Designing an antibody against a Levilactobacillus brevis DUF5776 protein

The target is a DUF5776 domain-containing protein from Levilactobacillus brevis.

Target sequence: MSLTSSSQTFSTSSSTTKATTQKTNEQNVKQQLIKSLTKLGSVSFDTQSKTYTLTVTNQSLKKTIAALNQDPSQAKAAKWPKFTNNFAKTSQSLKQALGRGYTFVIRVGHQSPVLVYKDGFVTKNKFES

Starting antibody Fv, numbered sequentially along each chain: VH: EVQLLESGGGLVQPGGSLRLSCAASGFTFDGFWASWVRQAPGKGLEWVSAINTILNVTYYADSVKGRFTISRDNSKNTLYLQMNSLRAEDTAVYYCAKEDYVDEYWGQGTLVTVSS VL: DIQMTQSPSSLSASVGDRVTITCRASQSIGNLLNWYQQKPGKAPKLLIYAADSLESGVPSRFSGSGSGTDFTLTISSLQPEDFATYYCQQEYNADKLTFGQGTKVEIK

Predicted structure:
């Protein structure tokens, strides 16, 4: 398994608990997502629900989602399946980095999510069944 | 204009090393996925390695795991494949592929020949 | 590992023919199946993603169908520029992305 953290070698000083290491990994993943997705939106993480949320700020993507809200039959023309598959692969990488149980959500503003992923799979896709 | 350009191929003896580079330009988003795909002369496509560019998680085909390392230099917008302990069966044209948002791009390929 | 098996490995056809190529996955992959075209000396070109969605700029004579384990690429009326090798590829398992062995389409 490759982690997103640097390839630094650490001496195993005394005991870091799994919970402490996992909390560090969750924050590292959060910072990586913030950095990598900055052109698409802002990223938040809720520790209780184990949910990373991309809140879209990119105007082109917001316009696309608004158009699909009006006419979902345009999803293929807008390359929505390619977009959703790319984030499915990203959710698989999230599972690789953190293990099971983490959710990745995509939304515009405070609206209900357009996409939800868990453990590498789409669990909600507003513009496809 | 989006472009991918591989370099670093050549002739190398078995057991030797090469580093392939894939220089990317014109991308508006660093993408979701970048990969190396190879094709032995007269043969089909074989996936070699990939990196999820959102999380920097790396993946390797069993045939290269432990010998090849995929990496990136974001400051140079370049993808690398470090190939160690090369074998005759690694002889192939090596392609890089990268996604910009939802569009997929491929380089022209670079030939690696492993022969004594 | 998810094995991808294409049929046939090669075929000969004339301009105007309807051509059908199949791809079978060793386990269900949902709709996470791409089709690529490759001409000699060139990089592969994505034709179809998500089993049935045409990539931009790909002529409408190309179509894809299937889900689960059985997938089909169809060229409704073969054109001279369509003589190439075609590959399916699964992206269900990000851990190991695998290609079919290819189908060479030759002029009859």
């Amino acid at each position: 398994m490759s982690l997103t953290s640097s390839s630094q070698t650490f001496s195993t000083s005394s005991s870091t608990t799994k919970a402490t290491t996992q909390k560090t990994n969750e924050q590292n993943v959060k910072q990586q997502l913030i950095k990598s997705l900055t052109k698409l939106g802002s990223v938040s993480f809720d520790t209780q629900s184990k949910t990373y949320t991309l809140t879209v700020t990119n105007q082109s993507l917001k316009k696309t989602i608004a158009a699909l809200n009006q006419d979902p039959s345009q999803a293929k023309a807008a390359k929505w399946p390619k977009f959703t598959n790319n984030f499915a692969k990203t959710s698989q990488s999230l599972k690789q980095a953190l293990g099971r149980g983490y959710t990745f959500v995509i939304r515009v503003g405070h609206q209900s999510p357009v996409l939800v992923y868990k453990d590498g799979f789409v669990t909600k896709n507003k513009f496809e069944s | 204009e989006v472009q991918l350009l591989e370099s670093g191929g050549g002739l190398v003896q078995p057991g030797g090393s090469l580093r392939l580079s894939c220089a990317a330009s014109g991308f508006t988003f660093d993408g979701f996925w970048a990969s190396w795909v190879r094709q032995a002369p007269g043969k089909g496509l074989e996936w070699v390695s990939a990196i999820n560019t959102i999380l920097n998680v790396t993946y390797y085909a069993d045939s290269v795991k432990g010998r090849f390392t995929i990496s990136r230099d974001n400051s140079k917008n370049t993808l690398y494949l470090q190939m160690n302990s090369l074998r005759a069966e690694d002889t192939a044209v090596y392609y890089c592929a990268k996604e910009d948002y939802v569009d997929e791009y491929w380089g022209q390929g670079t030939l690696v020949t492993v022969s004594s | 590992d998810i094995q991808m098996t294409q049929s046939p490995s090669s075929l000969s056809a004339s301009v105007g023919d309807r051509v059908t190529i199949t791809c079978r996955a060793s386990q269900s992959i949902g709709n996470l199946l791409n089709w690529y075209q490759q001409k000699p000396g060139k990089a592969p070109k994505l034709l179809i993603y998500a089993a049935d969605s045409l990539e931009s700029g790909v002529p409408s004579r190309f179509s894809g169908s299937g889900s689960g384990t059985d997938f089909t690429l169809t060229i409704s009326s073969l054109q001279p520029e369509d003589f190439a090798t075609y590959y399916c590829q699964q992206e269900y398992n990000a851990d190991k992305l695998t290609f079919g062995q290819g189908t060479k389409v030759e002029i009859k």

Nothing here comes from an experiment: all structures and effects on binding are computed predictions.

What does light-chain D52S/S53H do to the starting design, our first template?

Prediction: Binding is expected to weaken sharply. Light-chain D52 forms a salt bridge with target K76, which serine cannot replace, while S53 only grazes the target. The lost charge may matter, but the mutant cannot be placed reliably enough to tell.

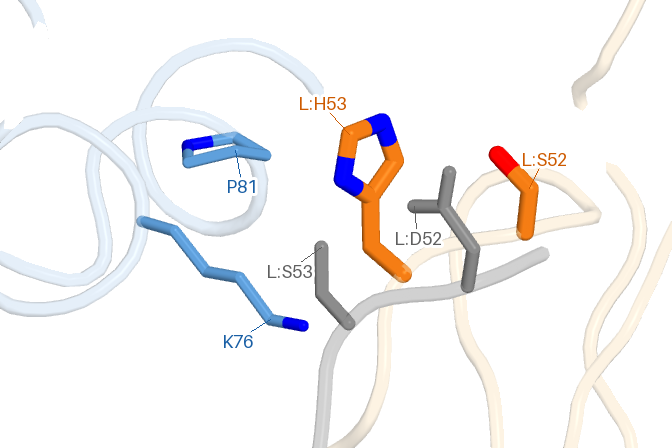
Light-chain D52S/S53H near target K76 and P81, with old side chains in gray, new ones in orange and target residues in blue. These views use one predicted model apiece and draw its polar contacts as dashes; the text goes by what most predictions agree on, which may be fewer bonds.

What if light-chain D52S is paired with heavy-chain F32P?

Prediction: This is a far poorer predicted binder, again without a dependable pose. Heavy-chain F32 normally rests against target N86 and F87, and proline could distort its loop. Both mutants share D52S, though neither isolates it.

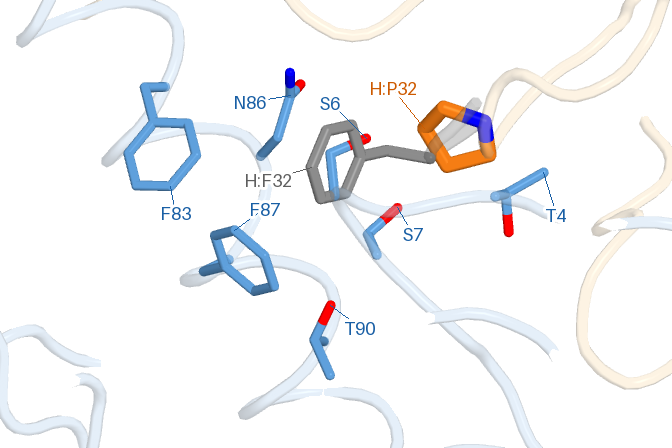
Heavy-chain F32P with target residues including F83, N86, F87 and T90.

How does heavy-chain T58N fare with light-chain A94H?

Prediction: The pair is predicted to weaken binding greatly. Heavy-chain position 58 makes no lasting contact either way. The histidine meets target A88, K89 and Q92 but loses alanine's backbone hydrogen bond to Q92. The antibody shifts, perhaps to accommodate the ring, and the salt bridge from light-chain E55 to target K79 breaks.

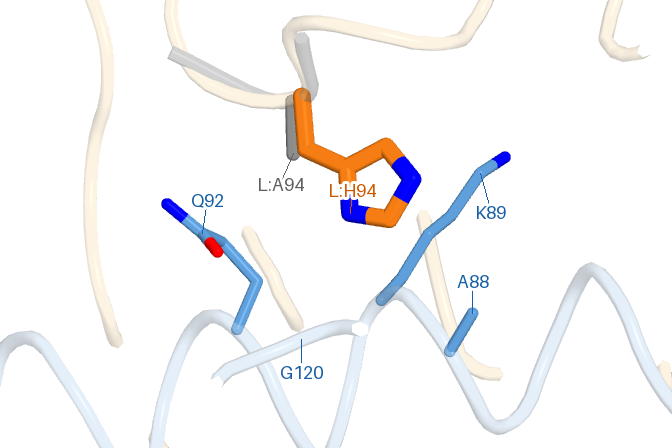
Light-chain A94H beside target A88, K89, Q92 and G120.

What comes of heavy-chain N52D/V102T?

Prediction: The mutant is a better predicted binder and becomes the template. Heavy-chain position 52 moves its hydrogen bond from target T90 to S93, whose hydroxyl is a plausible partner for a carboxylate. Heavy-chain T102 keeps valine's packing against target K79 but not K82 or F83. Some salt bridges elsewhere disappear, so the contacts only partly explain the gain.

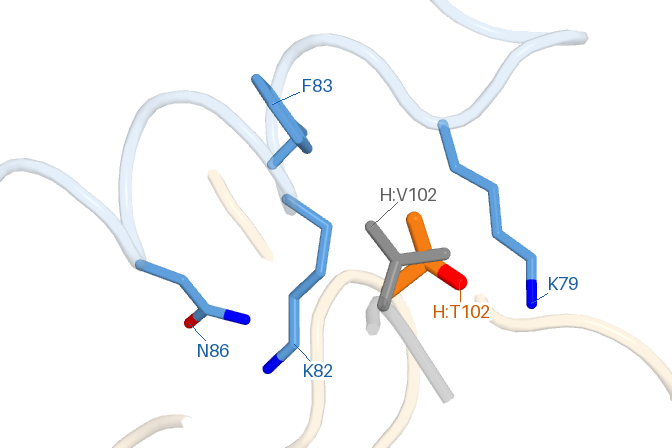
Heavy-chain V102T beside target K79, K82, F83 and N86.

What about light-chain L32Y/A94K?

Prediction: These substitutions are predicted to strengthen binding, and both enter the template. Tyrosine retains leucine's contact with target N85 and also reaches F121. Where alanine touched only target Q92, lysine lies along A88, K89 and Q92 and hydrogen bonds to the G120 backbone. Their longer reach may help by linking the target's helix to the neighboring loop and strand.

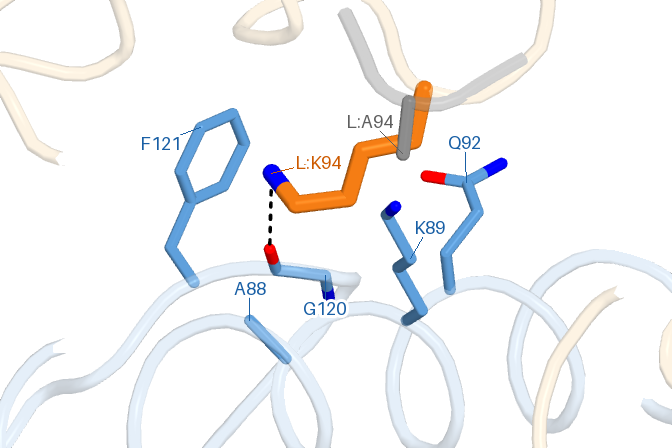
Light-chain A94K among target A88, K89, Q92, G120 and F121.

How does light-chain S56N/Y92R compare?

Prediction: Modelled binding is about the same, so the template stays. Arginine leans on target F121 as tyrosine did. Asparagine loses serine's hydrogen bond to target K79, but heavy-chain T102 and light-chain E55 form new polar contacts with that lysine, possibly compensating.

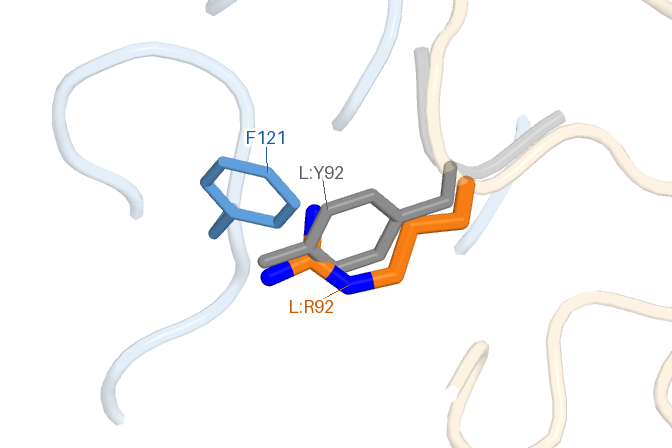
Light-chain Y92R next to target F121.

What happens with heavy-chain Y59F and light-chain Y32T?

Prediction: A much poorer predicted binder results. Phenylalanine still sits against target Q92 and Q96 but lacks the hydroxyl that hydrogen bonds to S93. The short threonine loses touch with target N85 and F121. Either loss could be responsible.

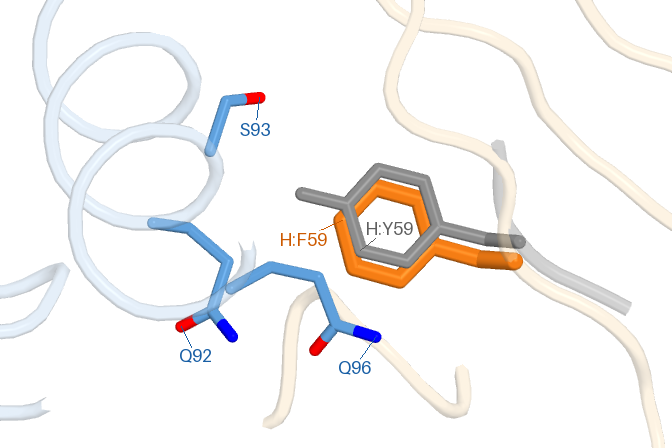
Heavy-chain Y59F beside target Q92, S93 and Q96.

Where does heavy-chain D52R with light-chain Y92L lead?

Prediction: Computed binding falls steeply, and no trustworthy pose emerges. In the template, the aspartate hydrogen bonds to target S93 and the tyrosine contacts target F121. A long, positive arginine may fit badly near target K89, though that is conjecture.

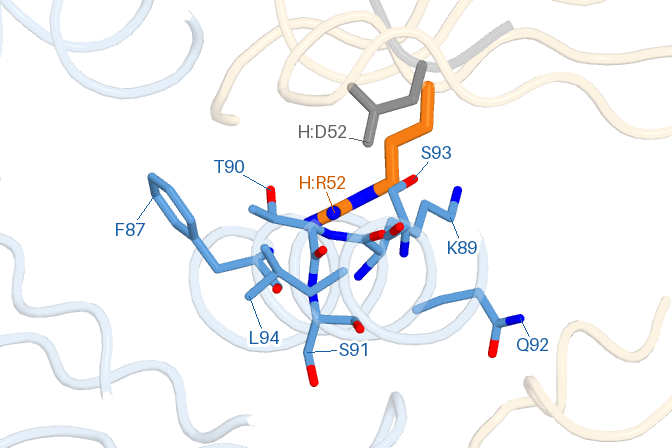
Heavy-chain D52R overlaid on the template's pose, near target K89, T90, S93 and their neighbors.

What is the effect of heavy-chain Y101F with light-chain K94Y?

Prediction: Together they are predicted to weaken binding. Phenylalanine preserves the contacts with target L40, N86 and F87. The new light-chain tyrosine hydrogen bonds to the backbone of target N85 instead of G120. That switch may contribute, as may the loss of heavy-chain packing against target V29, L33 and Q92.

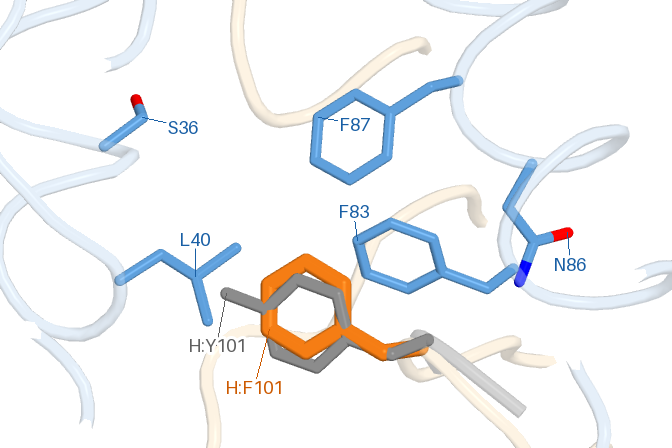
Heavy-chain Y101F among target S36, L40, F83, N86 and F87.

How about heavy-chain F29S/F32N with light-chain E55D?

Prediction: This mutant is a better predicted binder and takes over as the template. Heavy-chain F29 has no stable contact by this stage, and its replacement just brushes target K39. Heavy-chain N32 keeps the contact with target N86 but gives up F87. The shorter light-chain acid pairs with target K79 instead of K82. Meanwhile, the backbones of heavy-chain T28 and I54 regain hydrogen bonds to target K39 and Q32, respectively, suggesting that the loops settle more comfortably.

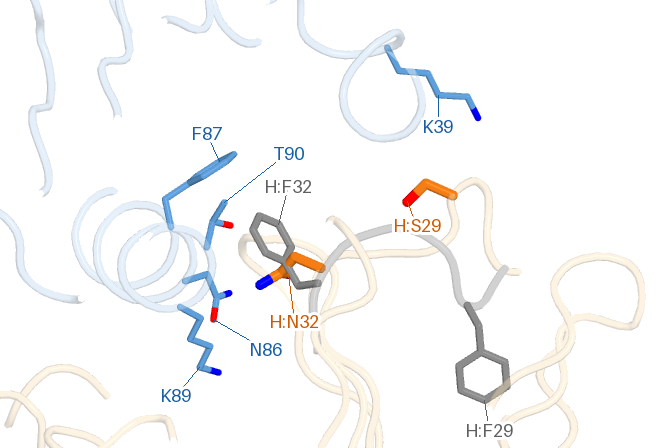
Heavy-chain F29S/F32N with target K39, N86, F87, K89 and T90.

What follows from heavy-chain D52E/Y59D with light-chain S56R?

Prediction: Expected binding hardly moves, and the template is retained. Glutamate keeps the hydrogen bond to target S93 and adds T90. Aspartate trades tyrosine's packing and S93 bonds for a hydrogen bond to target Q96. Light-chain position 56 has little contact to lose. Heavy-chain E99 drops its salt bridges to target K82 and K89, so gains and losses may cancel.

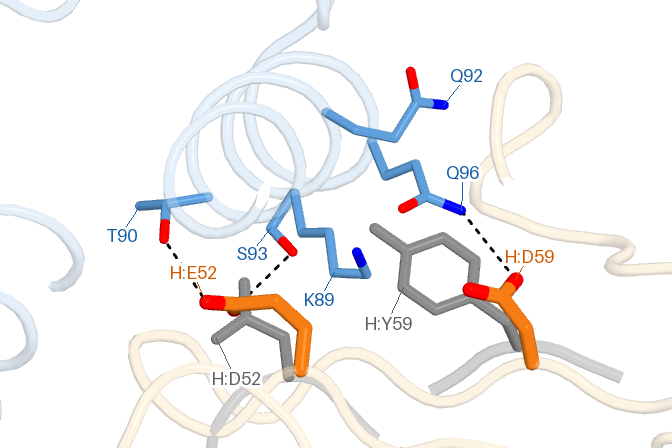
Heavy-chain D52E/Y59D beside target K89, T90, Q92, S93 and Q96.

How does heavy-chain D103L combine with light-chain Y49W/K94R?

Prediction: The combination is a poorer predicted binder. Leucine cannot make aspartate's salt bridge to target K79, a plausible cost. Tryptophan covers target P81 and K82 as tyrosine did, while arginine keeps the bond to target G120 but leaves Q92. Light-chain Y32 also parts from target F121, so no single cause stands out.

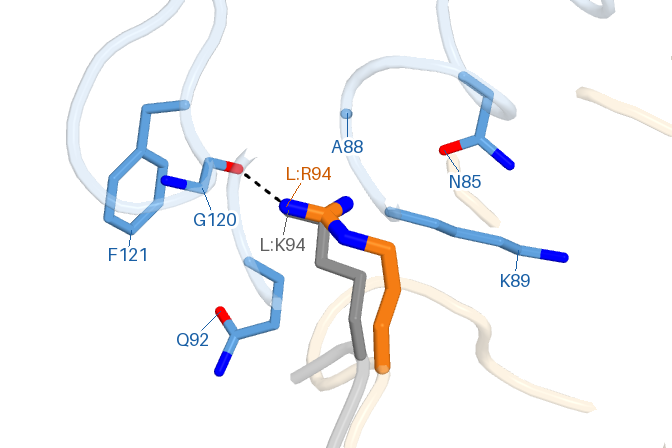
Light-chain K94R near target A88, K89, Q92, G120 and F121.

What changes with heavy-chain Y101I and light-chain Y32L?

Prediction: Modelled binding is roughly level, and neither substitution is kept. Isoleucine loses target L40 and F87 but holds F83 and the backbone hydrogen bond to N86. Leucine only skims target N85 and F121. New hydrogen bonds from heavy-chain N32 and D100 to target N86 may offset the reduced packing.

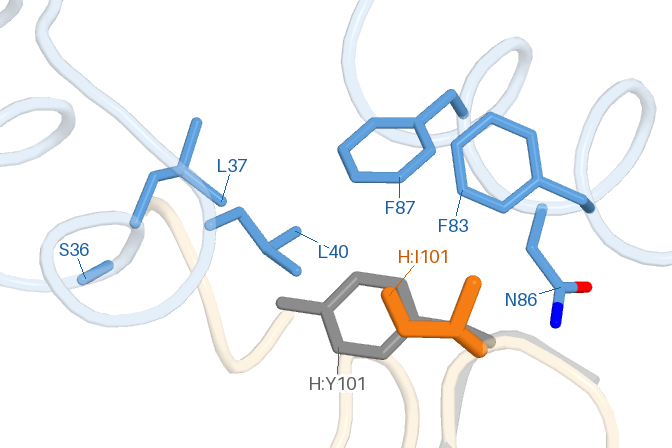
Heavy-chain Y101I with target L40, F83, N86 and F87.

What does heavy-chain D52Q/Y101M do alongside light-chain Y49W?

Prediction: The set is predicted to weaken binding severely. Glutamine removes a charge and hydrogen bonds to target T90 instead of S93. Methionine retains target F83, N86 and F87 but loses L40, and tryptophan keeps tyrosine's contacts. Since heavy-chain Y101I also lost L40 without a net penalty, the missing acid is a reasonable suspect.

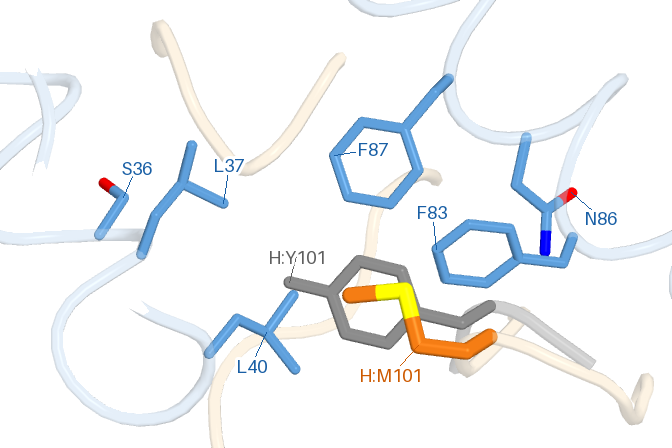
Heavy-chain Y101M with target L40, F83, N86 and F87.

And heavy-chain D52T with light-chain Y32Q?

Prediction: Compared with the template, this is a far poorer predicted binder. Threonine loses the hydrogen bond to target S93, while glutamine leaves target F121 and scarcely reaches N85. The backbone of heavy-chain I54 also releases target Q32 and S36, so the damage appears to involve both chains.

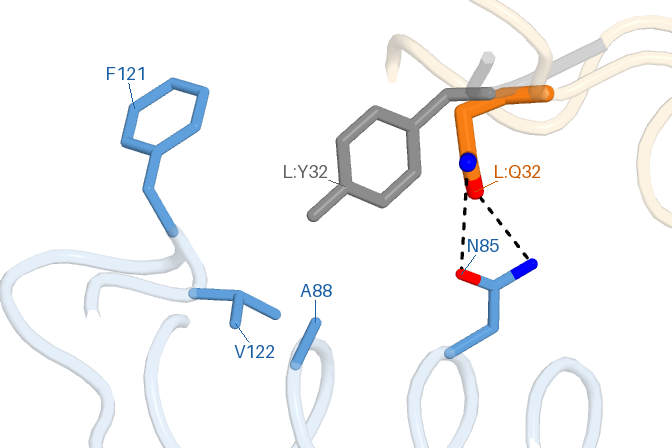
Light-chain Y32Q near target N85, A88, F121 and V122.

The best design overall carries heavy-chain F29S/F32N/N52D/V102T and light-chain L32Y/E55D/A94K. It is a far better predicted binder than the starting antibody, with a confidently modelled interface.

Final sequence: VH: EVQLLESGGGLVQPGGSLRLSCAASGFTSDGNWASWVRQAPGKGLEWVSAIDTILNVTYYADSVKGRFTISRDNSKNTLYLQMNSLRAEDTAVYYCAKEDYTDEYWGQGTLVTVSS VL: DIQMTQSPSSLSASVGDRVTITCRASQSIGNYLNWYQQKPGKAPKLLIYAADSLDSGVPSRFSGSGSGTDFTLTISSLQPEDFATYYCQQEYNKDKLTFGQGTKVEIK

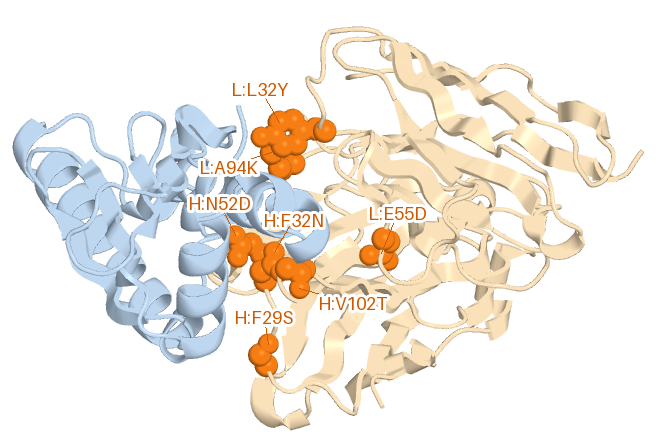
The final complex, with the target in pale blue, the antibody in pale orange and side chains that differ from the start as orange spheres.

What does this target want from a binder? Every substitution comes with others, so the preferences are inferred. The predictions favor acids facing the target's lysines: light-chain D52 at K76, light-chain D55 and heavy-chain D103 at K79, and heavy-chain E99 and E104 with light-chain E91 around K82 and K89. They also favor an acid at heavy-chain 52 that hydrogen bonds to target S93, supported in the best design by heavy-chain Y59.

For packing, the predictions favor hydrophobic heavy-chain I54 and L55 against the helix bearing target L33 and L37, and tyrosine at heavy-chain 101 near target F83. On the light chain, they favor Y32 against target F121 and a flexible K94 reaching target G120. Isoleucine at heavy-chain 101 with leucine at light-chain 32 is tolerated.

The changes to avoid are those seen only in poorer predicted binders, chiefly arginine, glutamine or threonine at heavy-chain 52, threonine or glutamine at light-chain 32, rings or arginine at light-chain 94, and removal of the acid at light-chain 52 or heavy-chain 103.